Substitutions in a nanobody against an archaeal nucleotidyl transferase domain

The surface covered by the binder lies on a polymerase nucleotidyl transferase domain-containing protein from an unclassified member of the Euryarchaeota, and the sequence shown may be one domain of a longer protein. Helical residues W54, R57, L58, A61, A64, T65, E66, L68 and A69 form much of this surface. Beside them lie the strand residues S76, A77 and K78 and the loop residues M1, K2, A39, D40, D42, G72 and Y74. The site therefore combines nonpolar patches with acidic groups, a tyrosine and a lysine.

The binder is a nanobody, a single antibody domain whose three variable loops (CDR1 to CDR3) usually make most of the contacts. Residues are numbered sequentially along each chain, not by an antibody scheme. The structures and the binding outcomes described here were all computed; none was measured. Each candidate was compared with the template, meaning the best design up to that point.

Target sequence: MKDLRRIAEDFARRLKAKYGDRIERVVLFGSVARGDHRADSDVDLLVVTEDTSWAFRLRLAEDATECLAREGVYVSAKPVSPEELAGMKGTLFERNVRTEGHVLA

Starting nanobody sequence: QVQLQESGGGLVQAGGSLRLSCKASGITVSIYVMTWYRQAPGKERELVALITPNGKPRTVDSVKGRFTISRDNVQNTVYLEMNNLKPEDTAVYYCNALNPLRSERYWGQGTQVTVSS

Predicted starting complex, target first:
Amino acid sequence: MKDLRRIAEDFARRLKAKYGDRIERVVLFGSVARGDHRADSDVDLLVVTEDTSWAFRLRLAEDATECLAREGVYVSAKPVSPEELAGMKGTLFERNVRTEGHVLA
Amino acid sequence: QVQLQESGGGLVQAGGSLRLSCKASGITVSIYVMTWYRQAPGKERELVALITPNGKPRTVDSVKGRFTISRDNVQNTVYLEMNNLKPEDTAVYYCNALNPLRSERYWGQGTQVTVSS
């Protein structure tokens, strides 16, 4: 059985190494963060960054594809700015990320 | 609506060859990461090969040199050419389309490959 938590942690480390200070933090959320995932679950990551441009989204998509080729697991890396995240305050999504999320990098 | 239709599976003797096809409708295969997965009885689904939008193929080590993924953009079809088949290649093979920019995935219904010794 694949260790999705380890794969998520490794992916987050690779992102931080590649992009440095562009990334404020990487947060694991969703079923893997809760521990109720299936073996074939995708990994959900929130990438907190000021750079939410389409160019950066394309780079993250390429990183996810490389991880898929390496690990057989799709990591869905969703960039969000600190401002966008602050604007989500009070939503169920923000509450779940804040209470259940795990900062990986 | 999106459909992925696999074909080309069947029963083959060890050492033989098969070519799987994945015909897509509702999407254009050249803008997706197209992947073949397989699932043997009692095992987890595992990636076998993928081809990126820019046409770069990749295969896992266990099938490297034996399986080749390719794409025909005119026919909107992805292929898995499987040579020197072994009993351990017996599985249901699934086609998958992934748009990682939009976190969209689509699955085919699978085609059975059975390799007898």

In the starting model, V33 of CDR1 met target T65, and L50 of CDR2 lay against target L68 and A69. R58, also in CDR2, formed a salt bridge with target E66. CDR3 supplied L98, P100, L101, S103 and R105, while framework residues E44 and L47 touched the target at the edge of the site.

1. The first candidate carried P100L, in the middle of CDR3. The substitution was predicted to weaken binding, and the template was retained. P100 had rested against target A61 and Y74, and its backbone had hydrogen-bonded to Y74. The model did not settle on a reliable position for the leucine. Leucine is nonpolar too, so the loss may reflect proline's stiffening of the loop more than its greasiness.

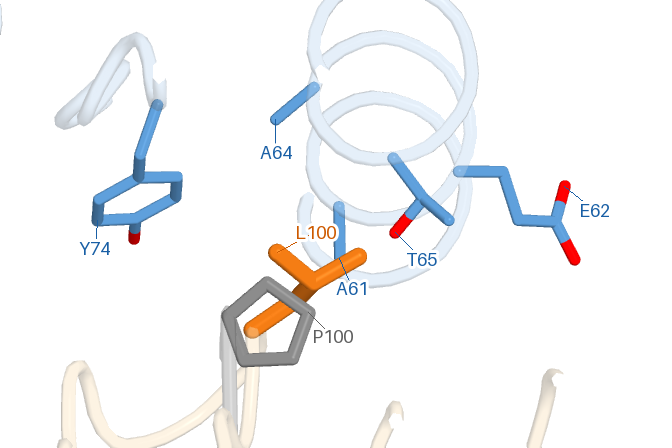
P100L in close-up, laid onto the pose of the earlier design, with the old side chain in gray, the new one in orange and target residues A61, E62, A64, T65 and Y74 in blue. These views use one predicted model apiece and draw its polar contacts as dashes; some don't hold up in repeat predictions, and the text doesn't count them.

2. The next candidate carried S103M, towards the end of CDR3. Its computed binding was about level with the template's, which stayed in place. S103 had hydrogen-bonded to target Y74 and S76. Methionine cannot make those side-chain bonds, but it lay against target K78 instead. The new contact may roughly have offset the lost polar ones.

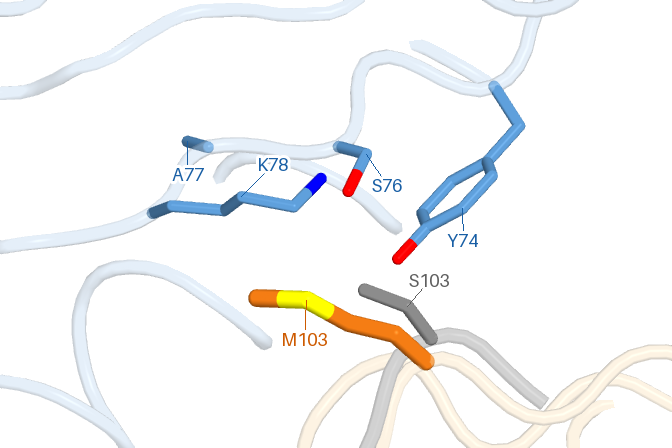
S103M in close-up, with target residues Y74, S76, A77 and K78.

3. V33S changed the CDR1 residue facing the target helix. This candidate ranked lower than the unchanged template in the predictions. Valine had made a nonpolar contact with target T65, whereas the shorter, polar serine was not placed with confidence. The likely cost was the loss of nonpolar surface.

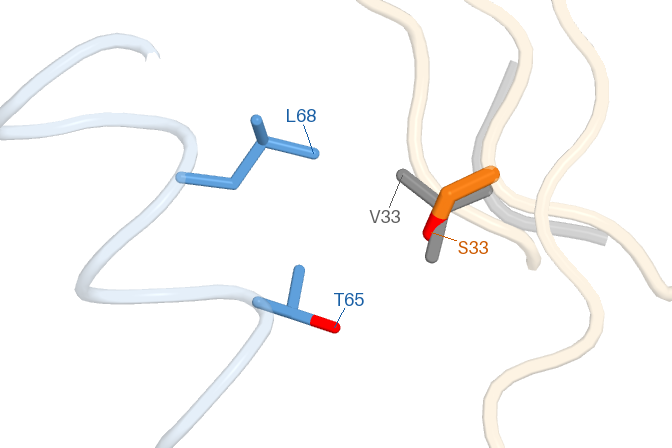
V33S in close-up, with target residues T65 and L68.

4. S103I placed a branched nonpolar side chain at position 103. Predicted binding was essentially unchanged, and the template was kept. Isoleucine gave up the serine's hydrogen bonds to target Y74 and S76 and settled against K78. Elsewhere, binder R45 gained a contact with target D40, while L101 lost its contacts with L58 and A61. These gains and losses are consistent with a near-neutral result, though they cannot be weighed separately.

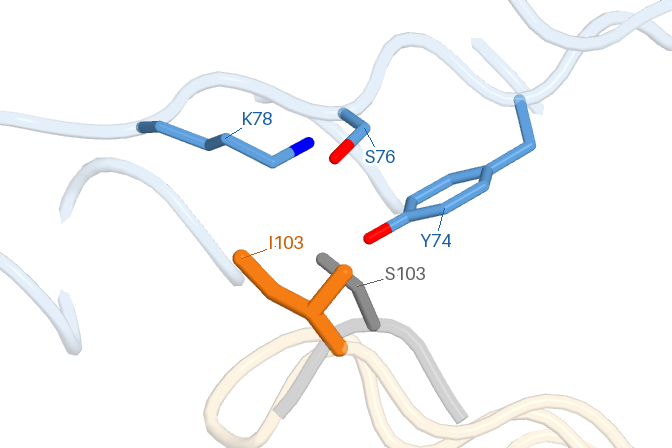
S103I in close-up, with target residues Y74, S76 and K78.

5. L98E introduced a negative charge near the start of CDR3. The substitution was computed to be strongly unfavorable, so the template did not change. L98 had lain against target Y74, but the glutamate had no dependable modelled position. A charged group is costly to bury in a largely nonpolar contact, which probably contributed to the large loss.

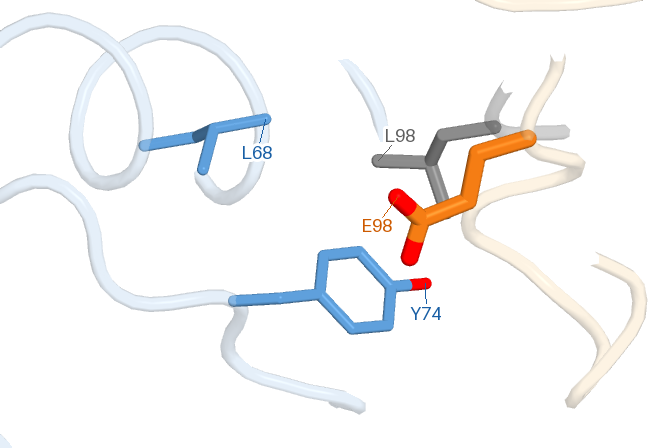
L98E in close-up, with target residues L68 and Y74.

6. R105T replaced a long, positively charged side chain at the end of CDR3 with a short, neutral one. It was predicted to diminish binding, and R105 was retained. The arginine had formed a salt bridge with target D42 and had lain against Y74; the threonine held no lasting contact with the target. The salt bridge between binder R58 and target E66 also disappeared. Loss of the positive charge opposite D42 is a plausible cause, but the change at R58 may have added to it.

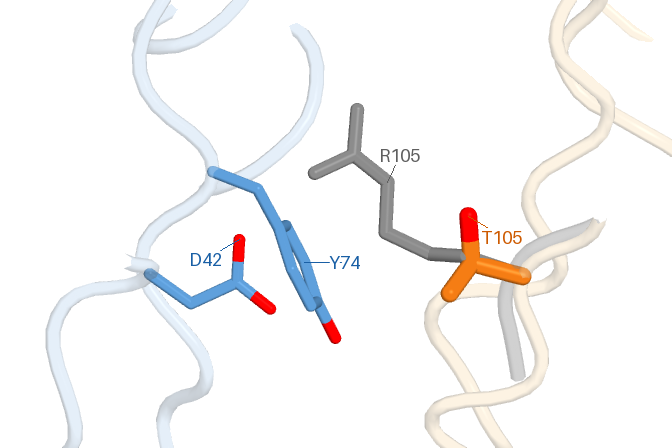
R105T in close-up, with target residues D42 and Y74.

7. L101Y put a larger, hydroxyl-bearing ring in the middle of CDR3. The modelled interaction became weaker, leaving the template as it was. L101 had nestled among target R57, L58 and A61, whereas the tyrosine was not positioned reliably. One possible reason is that its polar hydroxyl suited this mostly nonpolar contact poorly.

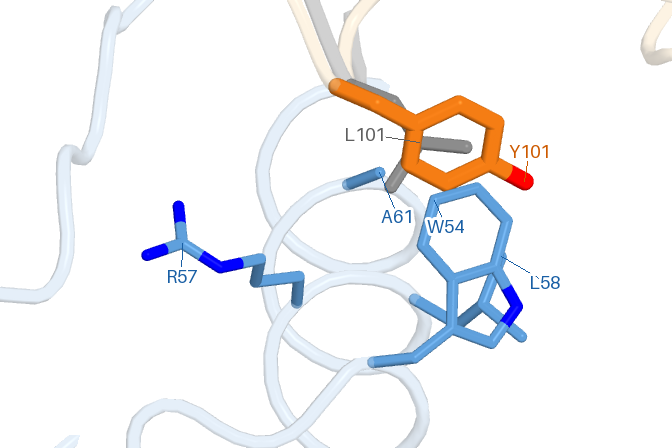
L101Y in close-up, with target residues W54, R57, L58 and A61.

8. L101R tested a positive charge at the same position. This substitution, too, was computed to be unfavorable, and leucine stayed in the template. The arginine had no trustworthy placement to replace the leucine's contacts with target R57, L58 and A61. Its charge would be expected to sit badly beside the positively charged R57.

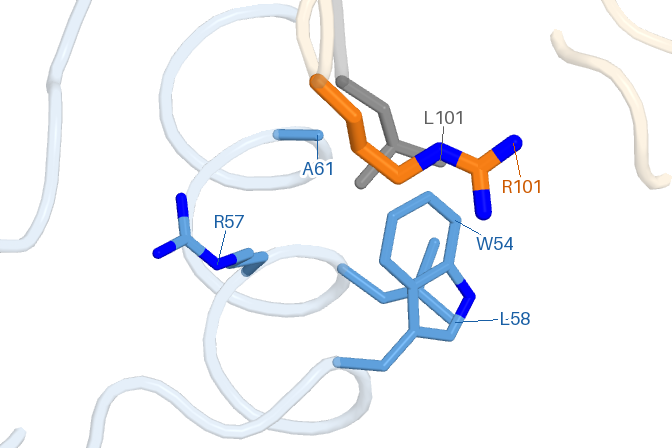
L101R in close-up, with target residues W54, R57, L58 and A61.

9. V33T exchanged valine for a side chain of similar size that carries a hydroxyl group. The candidate was predicted to bind less well than the template, which was kept. The threonine was not placed confidently against target T65, where the valine had made its contact. Because the two side chains are so alike in size, the added polarity is the likelier source of the loss.

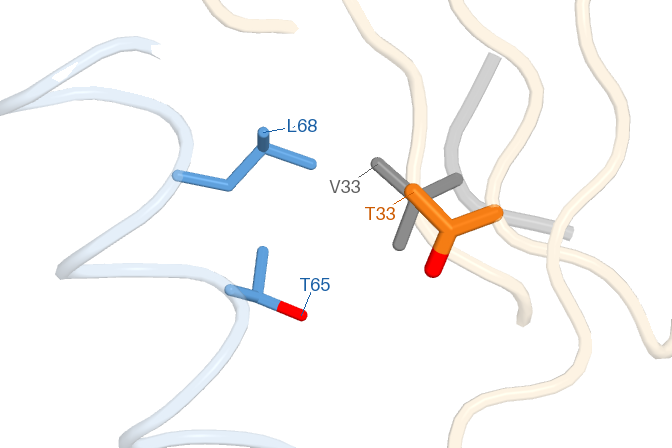
V33T in close-up, with target residues T65 and L68.

10. S103H placed an aromatic ring able to hydrogen-bond near the end of CDR3. It was predicted to strengthen binding, and the design with H103 became the new template. The histidine kept the hydrogen bonds to target Y74 and S76 and also lay against K78, although L101 lost its contact with A61. Combining polar bonds with added contact surface may explain the gain.

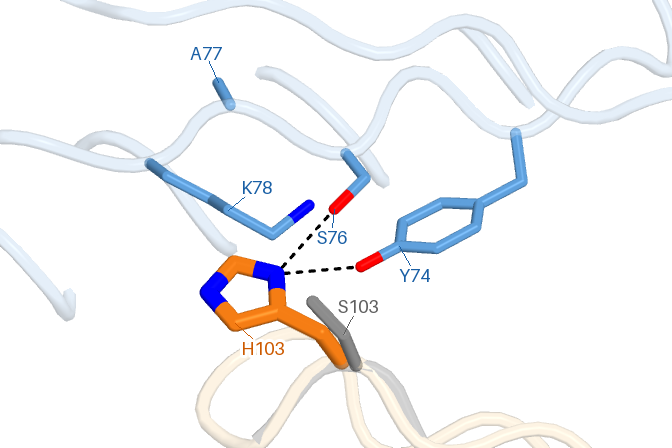
S103H in close-up, with target residues Y74, S76, A77 and K78.

11. L50T, made on the H103 template, shortened a nonpolar CDR2 side chain and made it polar. The candidate ranked lower in the predictions and was not carried forward. L50 had covered target L68 and A69; the threonine made only slight contact with T65 and L68. Binder T52 gained contact with T65, and H103 with S76, but V33 lost T65, E44 lost M1 and L47 lost G72. Reduced nonpolar coverage is the simplest explanation.

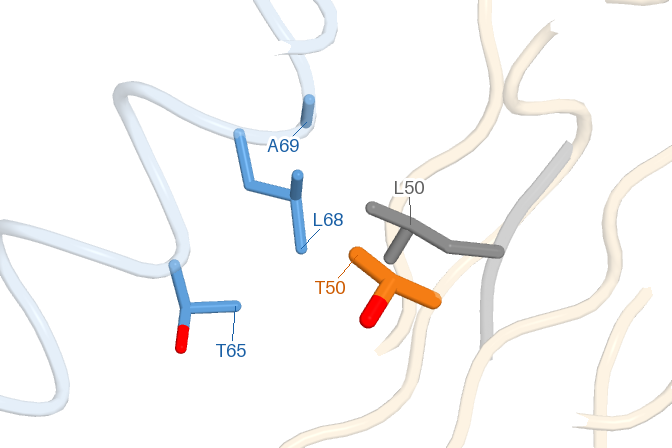
L50T in close-up, with target residues T65, L68 and A69.

12. R105K kept the positive charge at position 105 but changed the group carrying it. Predicted binding was nearly the same, and the template still carried arginine. The lysine preserved the salt bridge with target D42 but lost the arginine's contact with Y74. The retained charge probably accounts for most of the tolerance.

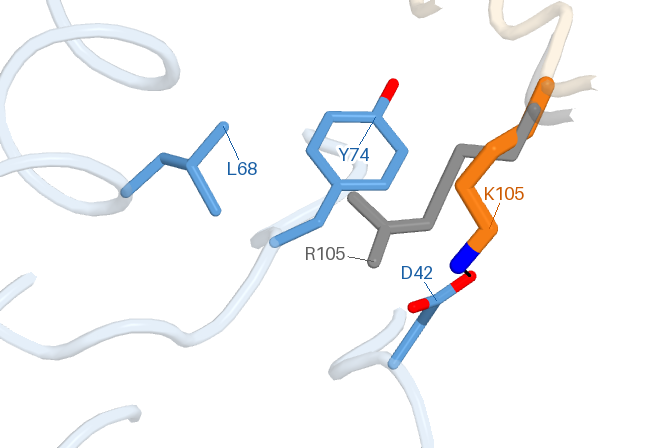
R105K in close-up, with target residues D42, L68 and Y74.

13. N99I replaced a polar CDR3 residue, between L98 and P100, with a nonpolar one. Binding was predicted to fall sharply, and N99 was retained. Neither the asparagine nor the isoleucine held a lasting contact with the target, so the contacts do not explain the result. An effect on the loop itself is possible but was not shown.

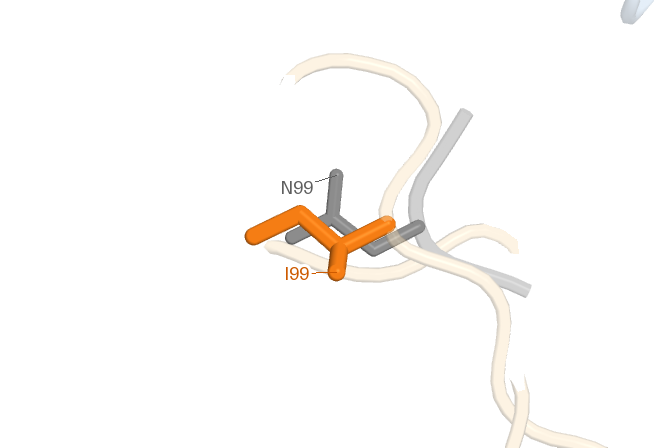
N99I in close-up, with no target residue close enough to be drawn.

14. R105P removed the charge at position 105 and introduced a rigid residue. The substitution was computed to be highly unfavorable, and the template was unchanged. The arginine's salt bridge with target D42 and its contact with Y74 had no reliable replacement. Loss of charge probably mattered, and proline's restriction of the backbone may have deepened the effect.

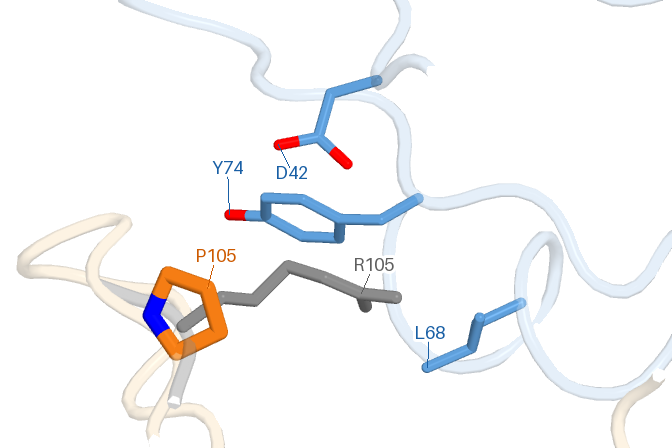
R105P in close-up, with target residues D42, L68 and Y74.

15. L98Y brought a bulky aromatic ring to the start of CDR3. Despite several new contacts, it was predicted to weaken binding, and L98 was kept. The tyrosine met target L68 and Y74 and hydrogen-bonded to the backbone of V75. Binder Y37 and N96 gained hydrogen bonds to Y74, and L101 regained A61. In exchange, E44 lost A39, L47 lost G72 and R58 lost A69. The larger ring may have disturbed these outlying contacts, but the contacts alone do not settle the matter.

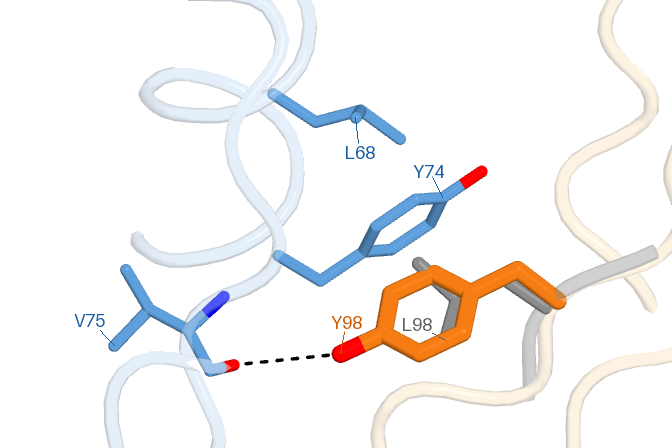
L98Y in close-up, with target residues L68, Y74 and V75.

16. L101F placed an aromatic ring without a hydroxyl at position 101. The modelled interaction was about as strong as before, and leucine remained in the template. Both side chains touched target W54, R57 and L58. Their shared nonpolar character plausibly explains why the exchange was tolerated.

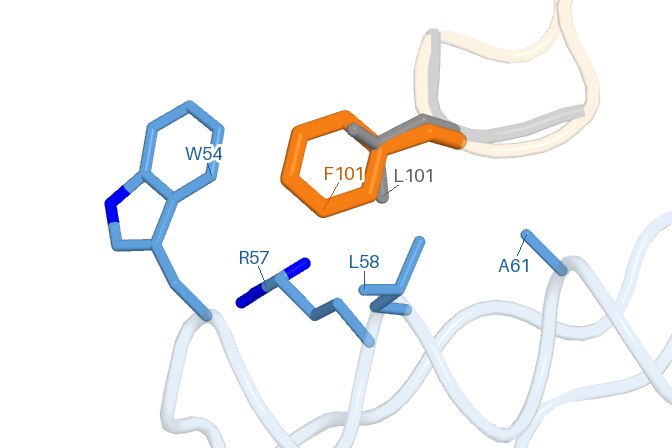
L101F in close-up, with target residues W54, R57, L58 and A61.

17. R102F exchanged a charged CDR3 residue for a nonpolar aromatic one. It was predicted to boost binding, and the design carrying both F102 and H103 became the new template. R102 had made no lasting contact with the target, whereas the phenylalanine lay against W54. This added contact between aromatic residues is a likely source of the improvement.

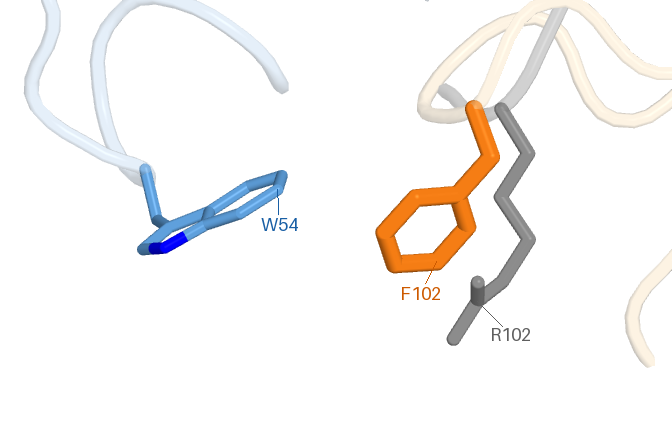
R102F in close-up, with target residue W54.

18. L98W introduced an even larger aromatic side chain at position 98. The candidate was predicted to bind less well than the template, so leucine was retained. The tryptophan reached target A64, T65, L68 and Y74, while Y37 and N96 gained contacts with Y74. Yet E44 again lost A39, L47 lost G72 and R58 lost A69. As with tyrosine, bulk may have upset the wider fit, though the contacts do not prove it.

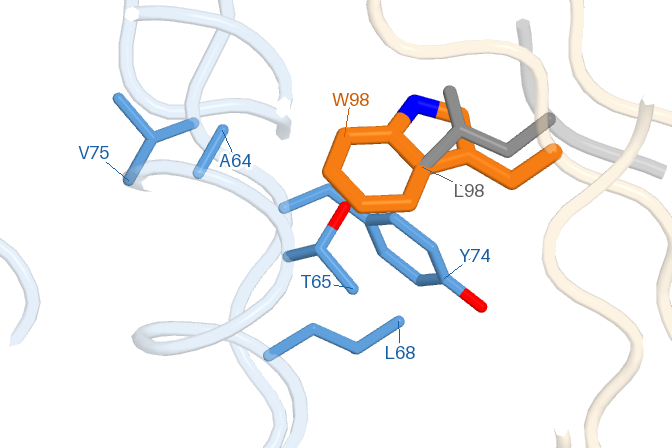
L98W in close-up, with target residues A64, T65, L68, Y74 and V75.

The best design overall was the last template, which joins R102F/S103H to the starting nanobody. Its predicted binding was far stronger than that of the start, although confidence in the modelled interface was only moderate.

Final nanobody sequence: QVQLQESGGGLVQAGGSLRLSCKASGITVSIYVMTWYRQAPGKERELVALITPNGKPRTVDSVKGRFTISRDNVQNTVYLEMNNLKPEDTAVYYCNALNPLFHERYWGQGTQVTVSS

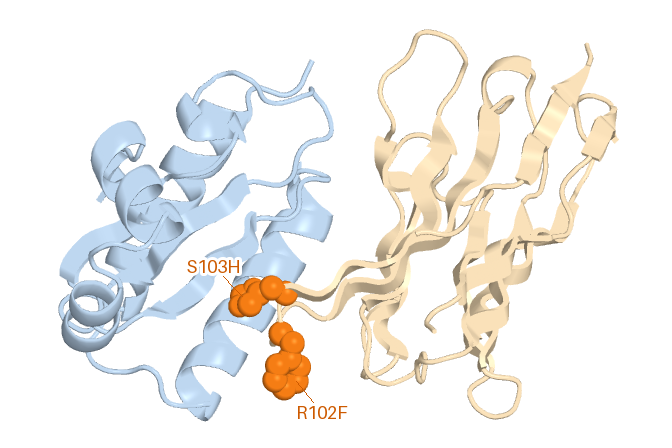
The whole final complex, with the target in pale blue, the binder in pale orange and the side chains that differ from the start as orange spheres.

For this target, the predictions favor a binder that combines nonpolar contacts with a few well-placed polar and charged ones. Position 33 favored valine over serine or threonine against target T65, and position 50 favored leucine over threonine against L68 and A69. Position 98 also favored leucine: glutamate was strongly disfavored, and the large rings of tyrosine and tryptophan fared worse despite their extra contacts. At position 101, beside W54 and R57, leucine and phenylalanine were about equally suitable, while tyrosine and arginine were not.

Near the end of CDR3, phenylalanine at 102 was favored for its likely contact with W54, though no other replacement was tried there. Histidine at 103 was favored for joining hydrogen bonds to Y74 and S76 with contact at K78; methionine and isoleucine kept only the latter and were roughly neutral. Position 105 needs a positive charge facing D42, and either arginine or lysine serves. Proline is best kept at 100 and avoided at 105. N99 is also best left alone, for reasons the contacts do not reveal.

R58 facing E66 and R45 facing D40 appear to suit the acidic parts of the site, but neither was substituted, so their importance remains an inference. The broader lesson is that more contacts did not always mean stronger predicted binding: a new side chain also had to leave the rest of the interface in place.